Biochemist: The target is an acyltransferase from Campylobacterales: MGEFSHIARNSWLSAFKNTKIEIGTHTRIASNVTMITSNTKSKQDFSKTMERSEGNIMIGDHCWIGVNVYIKEGVTIGNNCIVGANAVVTKNISDNSIVTGVNKIRKKFD

The starting minibinder is: DDDDKLVRVTADDDDTLQVTFWDKKNKKKKTKKVPIPAKASKITIEVDNKGTAIVEFDGNPVPFSVVL

Computed backbone of the complex, before any changes:
């Protein structure tokens, strides 16, 4: 039983200036998870600008983040969440959620 | 370049982080191996408003000048 937080092999966590990535207690980050606090905005004319979007990534306590998950800049994941393997998390996730696929969210206890 | 104003962390199998950051004193990128303490719970990876890389376990910052 994992009593403390883990970050498994080959996970990539990048924090840009004035940002942070915070992982709460008893939270397990599986292999090949990517968290980057900055990204290029997709809605722009790349021939003119390469504007970026930045934001903290916060993961609460007692979470299990599956293998090969991507977490978008600015996302907060609450406590007691499960994020399934290969999920792309683009929206905030409230406590007690199960996330599958591209930001599908349902109540863990409903 | 300014892309070096970030901290990058990759994890090893043995509860060890490889932390790459900009070393202001020597004006170059450095990579340090940072063991995750056996009882660490909360992990914070941050770059402050001055571009300083900060890695904390349970609110305790890691001194990057110390080789473990």

Structural biologist: Every structure and binding effect here is predicted by computation rather than measured in a laboratory.

Biochemist: So if I introduce D12E and N49E into the binder, does binding go down?

Structural biologist: No, it's predicted to hold steady, so neither is kept. Binder position 12 only grazes target Arg9 either way, while loop position 49 trades a backbone hydrogen bond with target Asn18 for one with target Lys17.

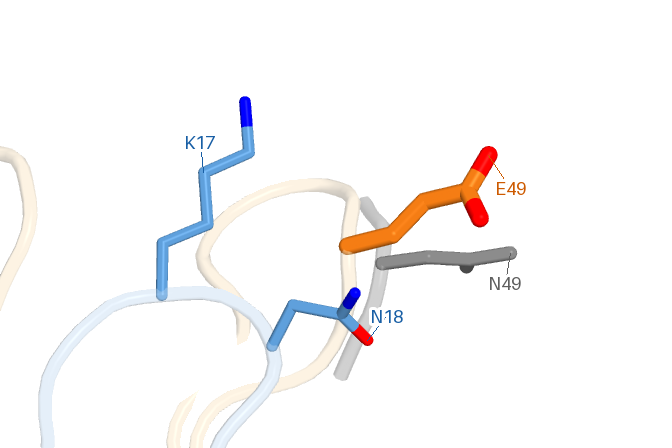
N49E beside target Lys17 and Asn18, with the old side chain gray, the new one orange and target residues blue. Each close-up shows one of several predicted models, with close polar atoms joined by dashes; a bond that most other predictions lack is treated as absent in the text.

Biochemist: Does L6E compromise binding relative to the starting design?

Structural biologist: No, it's a large predicted improvement and becomes the running best. In the binder's first strand, Leu6 rests against target Phe16. Glutamate keeps that contact and also packs against and hydrogen-bonds to target Ser14, whose hydroxyl probably suits a carboxylate.

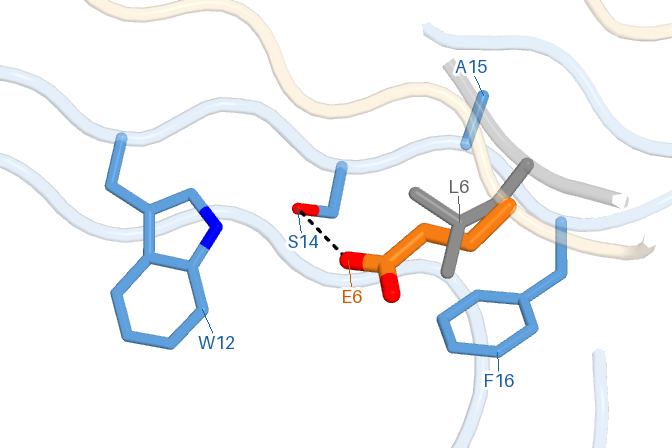
L6E with target Trp12, Ser14, Ala15 and Phe16.

Biochemist: In which direction does K5R push binding?

Structural biologist: Downward in the prediction, so lysine stays. Binder Lys5, in a loop, lies against target Lys17 and pairs with its backbone. Arginine keeps the charge but loses both contacts, perhaps because its broader tip fits poorly.

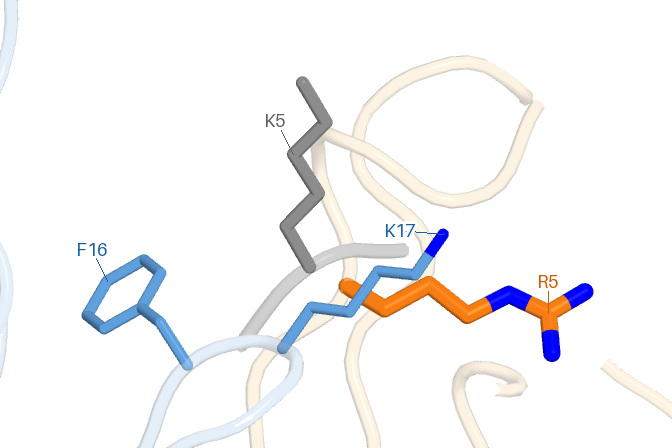
K5R with target Phe16 and Lys17.

Biochemist: Tighter or looser binding after E6D?

Structural biologist: Looser, as modelled, so we keep glutamate. Binder Asp6 still hydrogen-bonds to target Ser14 and touches target Phe16, but no longer packs against the serine. Glutamate's extra carbon seems to matter.

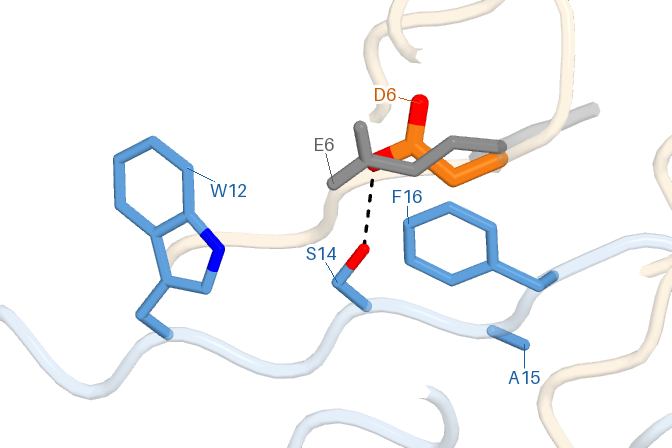
E6D with target Trp12, Ser14, Ala15 and Phe16.

Biochemist: Would A11R strengthen how the binder grips the target?

Structural biologist: No, it weakens the predicted grip and is dropped. Binder Ala11, in the first strand, touches target Ile7 and pairs with the backbone of target Asn10 and Ser11. Arginine hydrogen-bonds to that isoleucine's backbone and reaches target Ala8 and Arg9, but loses the pairing, probably a poor trade.

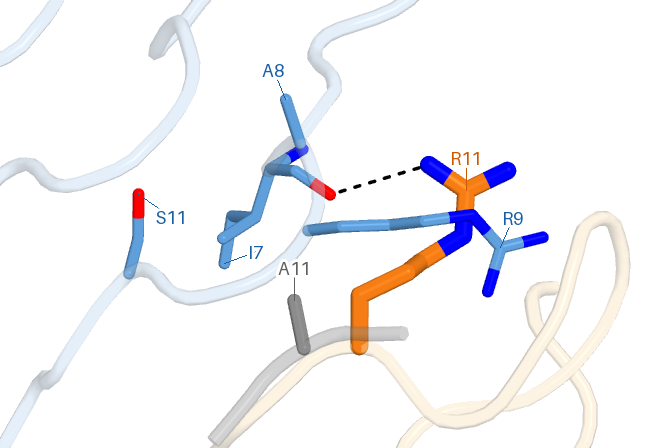
A11R with target Ile7, Ala8, Arg9 and Ser11.

Biochemist: If I introduce V9I, does binding go down?

Structural biologist: Yes, predicted binding drops, so valine stays. Either residue in the binder's first strand pairs with the backbone of target Leu13. Elsewhere, binder Thr44 loses contact with target Lys20, but the local contacts don't explain the decline.

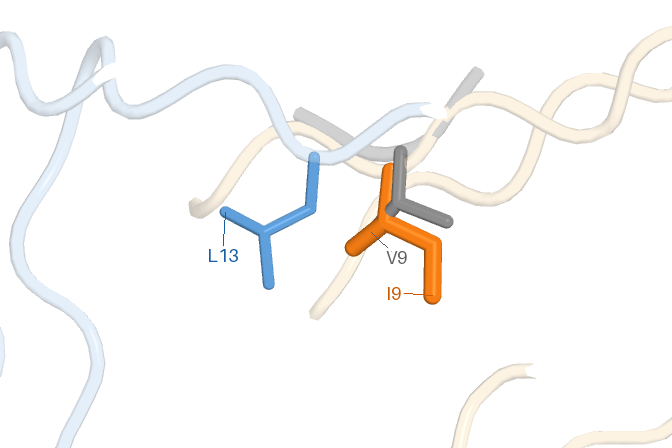
V9I with target Leu13.

Biochemist: Do S41K and T44I together compromise binding relative to the running best?

Structural biologist: No, they're a predicted improvement, and both carry forward. Binder Lys41 preserves serine's loop contacts, a backbone hydrogen bond to target Ser5 and packing on target Thr25, and adds target Phe4. In the binder's fourth strand, Ile44 gives up threonine's contact with target Lys20 and only skims target Ile21 and Glu22. Neither replacement can be credited alone.

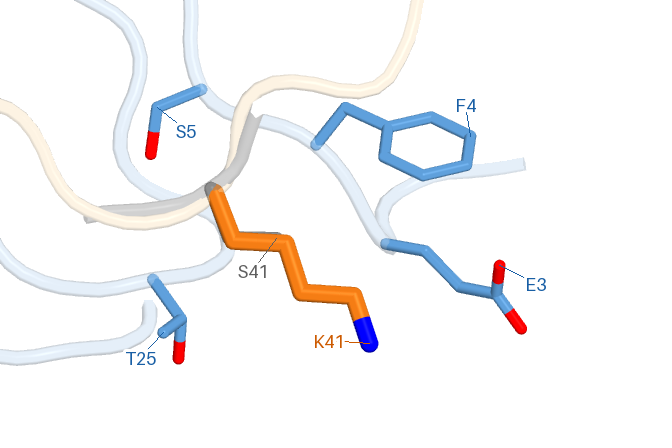
S41K with target Glu3, Phe4, Ser5 and Thr25.

Biochemist: Which way do E6R and N49P push binding?

Structural biologist: Sharply downward in the prediction, and both are discarded. No reliable bound arrangement emerges. Arginine removes the binder carboxylate facing target Ser14, and proline constrains the loop that hydrogen-bonds to target Asn18; either could be responsible.

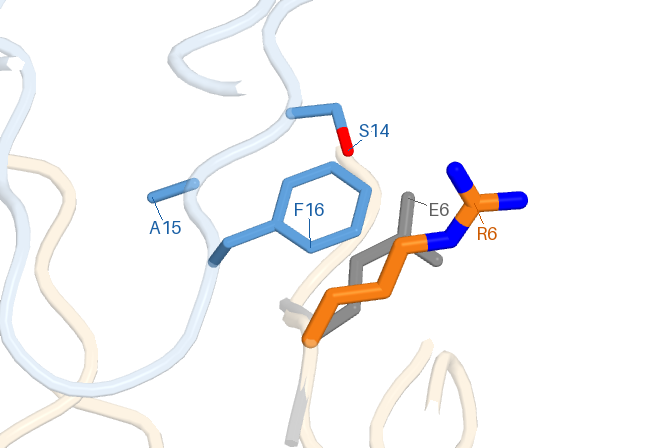
E6R with target Ser14, Ala15 and Phe16.

Biochemist: Tighter or looser after D2E with E6R?

Structural biologist: Much looser, by prediction, so neither stays. Binder position 2 remains at the fringe of target Phe16 and Arg52. Binder Arg6 keeps target Phe16 but loses target Ser14, and nearby binder Lys5, Val7 and Val9 lose their packing. That casts suspicion on arginine without isolating it.

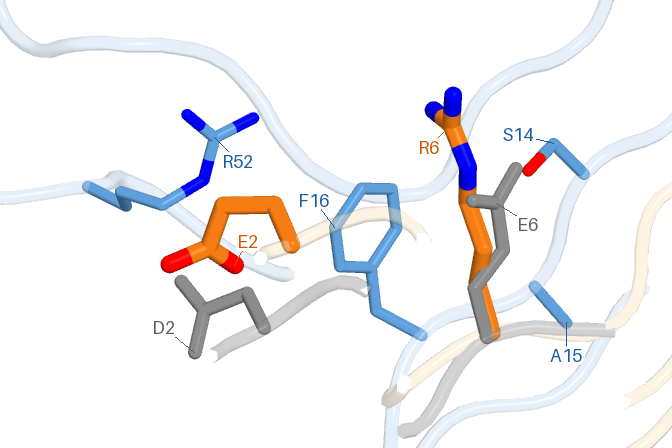
E6R and D2E with target Ser14, Ala15, Phe16 and Arg52.

Biochemist: Would I45V strengthen the grip?

Structural biologist: No, the computed grip weakens, so isoleucine stays. Binder Ile45, in the fourth strand, packs against target Leu13. Valine preserves the backbone pairing with target Ile21 but seems too short for that hydrophobic contact.

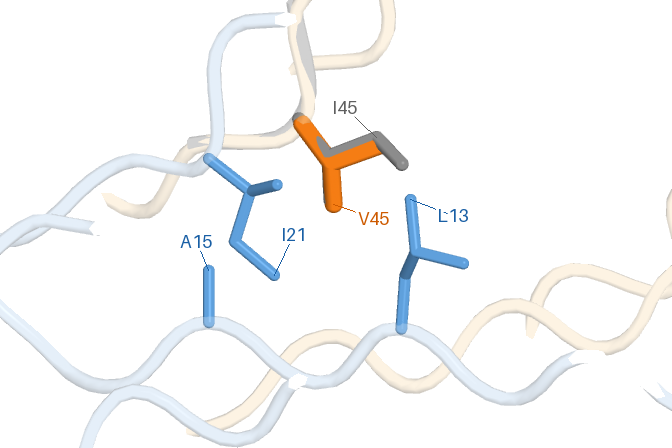
I45V with target Leu13, Ala15 and Ile21.

Biochemist: So if I introduce L17Q, does binding go down?

Structural biologist: Yes, it's predicted to drop steeply, and we keep leucine. Position 17, in the binder's second strand, hardly touches target Ile7 either way. However, binder Val7 and Val9 lose their packing on target Ala15 and Leu13, so a polar residue here may unsettle the support behind the first strand.

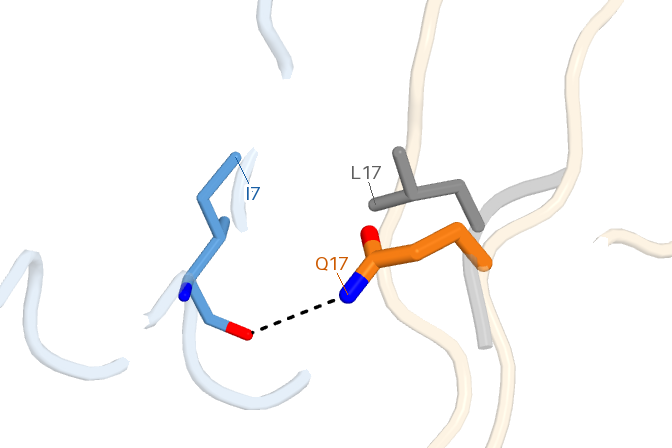
L17Q with target Ile7.

Biochemist: Does A38P compromise binding relative to the running best?

Structural biologist: No, the prediction roughly matches it, and alanine stays. Both residues only brush target Phe4 from a binder loop, which apparently tolerates proline's rigidity.

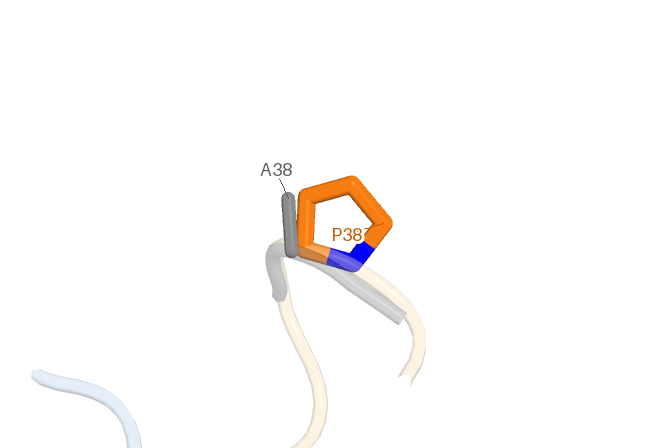
A38P, with no target residue close enough to be drawn.

Biochemist: In which direction do E6Y and I45W push binding?

Structural biologist: Far downward in the model, so neither is kept. The binder finds no convincing placement. Large rings replace its glutamate beside target Ser14 and its isoleucine against target Leu13. Crowding is plausible, but I can't separate their effects.

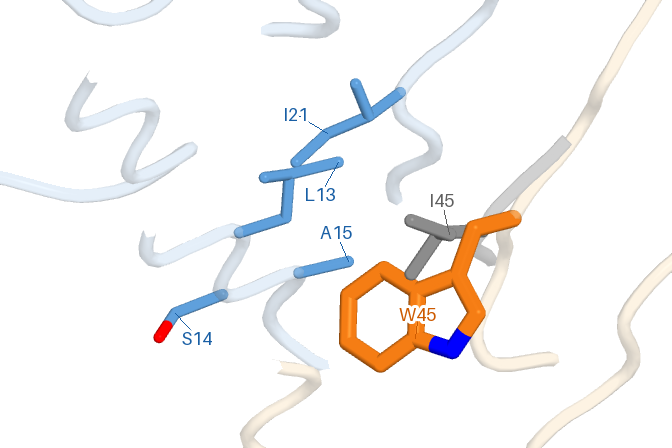
I45W with target Leu13, Ser14, Ala15 and Ile21.

Biochemist: Tighter or looser binding after V47F and G51K?

Structural biologist: Predicted to be far looser, so both are dropped. In the binder's fourth strand, Phe47 retains valine's contacts with target Phe16 through Thr19 and adds target Ala15. In its fifth, Lys51 puts a positive charge against target Lys17, which glycine scarcely approaches, and binder Lys5 loses its packing there. Repulsion may contribute, as may the ring's bulk.

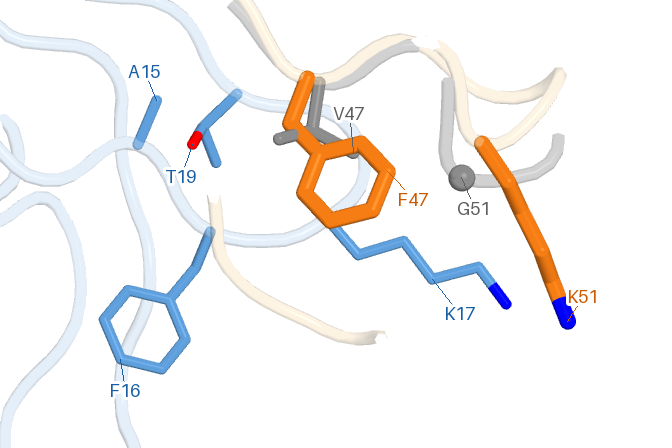
V47F and G51K with target Ala15, Phe16, Lys17 and Thr19.

Biochemist: Would V9S with K41S strengthen the grip?

Structural biologist: No, the predicted grip weakens greatly, and neither carries forward. Binder Ser9 still pairs with and touches target Leu13, while binder Ser41 loses target Phe4. A polar serine probably suits leucine less than valine does, though this trial doesn't isolate that.

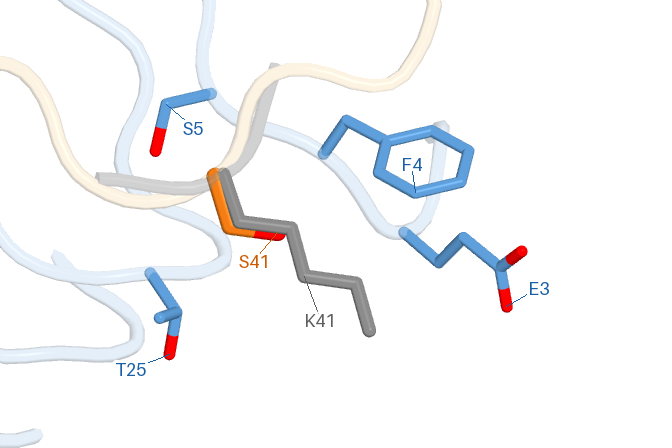
K41S with target Glu3, Phe4, Ser5 and Thr25.

Biochemist: If I introduce R8L and I36V, does binding go down?

Structural biologist: Yes, computed binding drops, so both are set aside. In the binder's first strand, Leu8 keeps arginine's contact with target Trp12 and adds target Ser14, while Val36, in a loop, loses isoleucine's faint contact with target Ile7. Binder Val9 also loses packing on target Leu13, and binder Ala11 its pairing with target Ser11. Either replacement might shift the strand.

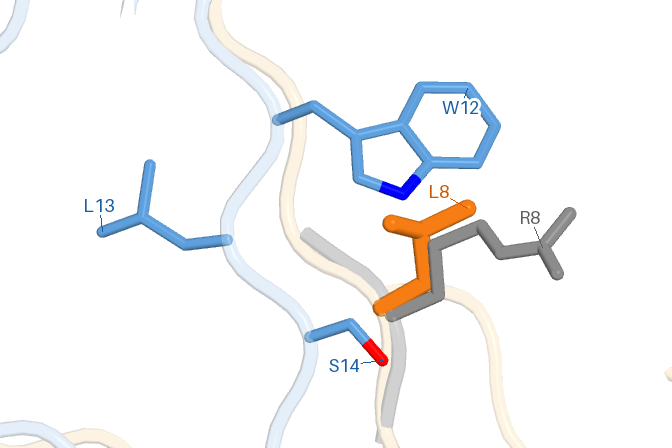
R8L with target Trp12, Leu13 and Ser14.

Biochemist: Does K41G compromise binding relative to the running best?

Structural biologist: No, it's a predicted improvement and becomes the running best. Binder Gly41 gives up packing on target Phe4 and Thr25 but keeps the backbone hydrogen bond to target Ser5. Elsewhere, binder Asp14 gains packing on target Ala8, plus a hydrogen bond and salt bridge with target Arg9. Glycine's flexibility may let the binder settle better.

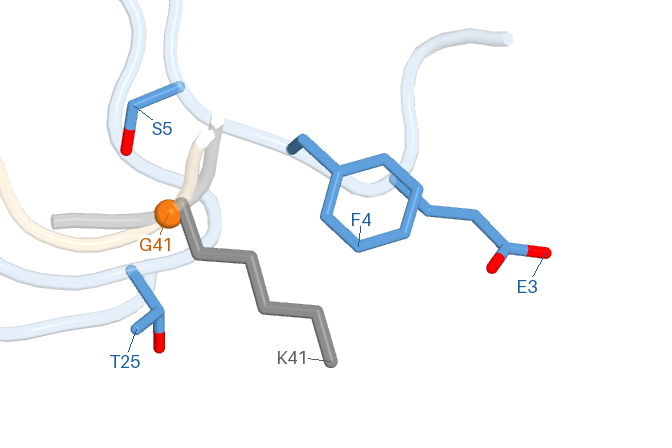
K41G with target Glu3, Phe4, Ser5 and Thr25.

Biochemist: In which direction does A11K push binding?

Structural biologist: Steeply downward, as predicted, so alanine stays. Like arginine, binder Lys11 reaches target Ile7, Ala8 and Arg9 but forfeits backbone pairing with target Asn10 and Ser11. Binder Val7 and Val9 lose packing too. A long, positive side chain seems to disrupt this strand's fit.

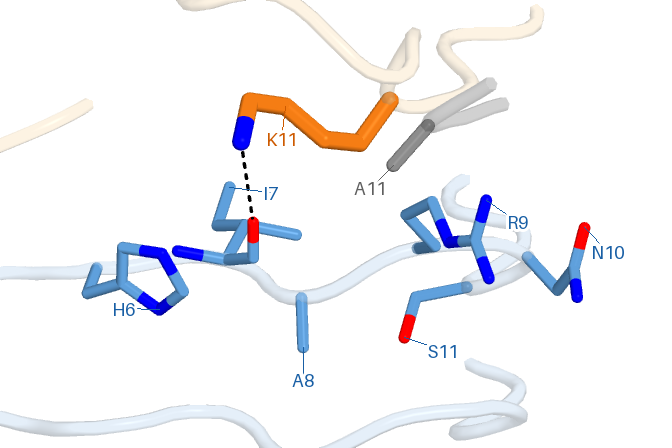
A11K with target His6, Ile7, Ala8, Arg9, Asn10 and Ser11.

Biochemist: Which design comes out best overall?

Structural biologist: The one carrying L6E, S41G and T44I, with a confidently modelled interface and far better predicted binding than the start: DDDDKEVRVTADDDDTLQVTFWDKKNKKKKTKKVPIPAKAGKIIIEVDNKGTAIVEFDGNPVPFSVVL

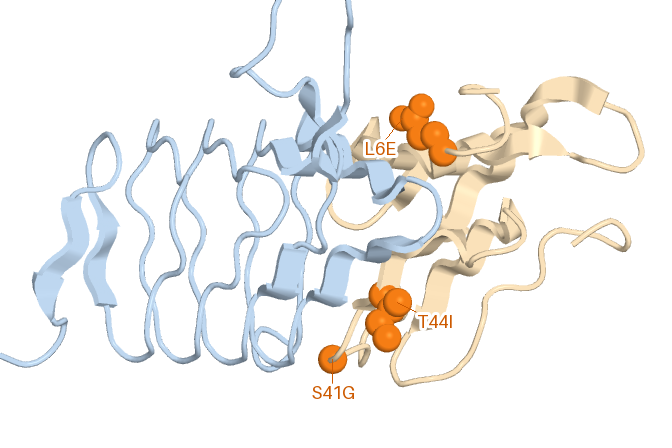
The whole final complex, with the target pale blue, the binder pale orange and side chains differing from the start as orange spheres.

Biochemist: What does this target want from a binder?

Structural biologist: The predictions favor backbone pairing along two stretches: binder Lys5, Val7, Val9 and Ala11 with the target from Lys17 back to Asn10, and binder Ile43, Ile45 and Val47 with the target from Ile23 back to Asn18.

For binder side chains, they favor glutamate at 6, reaching target Ser14 and Phe16, with lysine at 5, small alanine at 11 and glycine at 41. Hydrophobic size matters: Val9 and Ile45 suit target Leu13, while Leu17 and Ile43 meet target Ile7. Binder Asp13 and Asp14 complement target Arg9, and binder Lys42 complements target Glu22, though no trial replaces those three.

The predictions argue against long, positive residues at binder position 11, shortening 6 or 45, enlarging 9, and polar glutamine at 17. Arginine at 6, bulky rings at 6, 45 or 47, and lysine at 51 beside target Lys17 also look unfavorable, but that evidence comes only from paired replacements.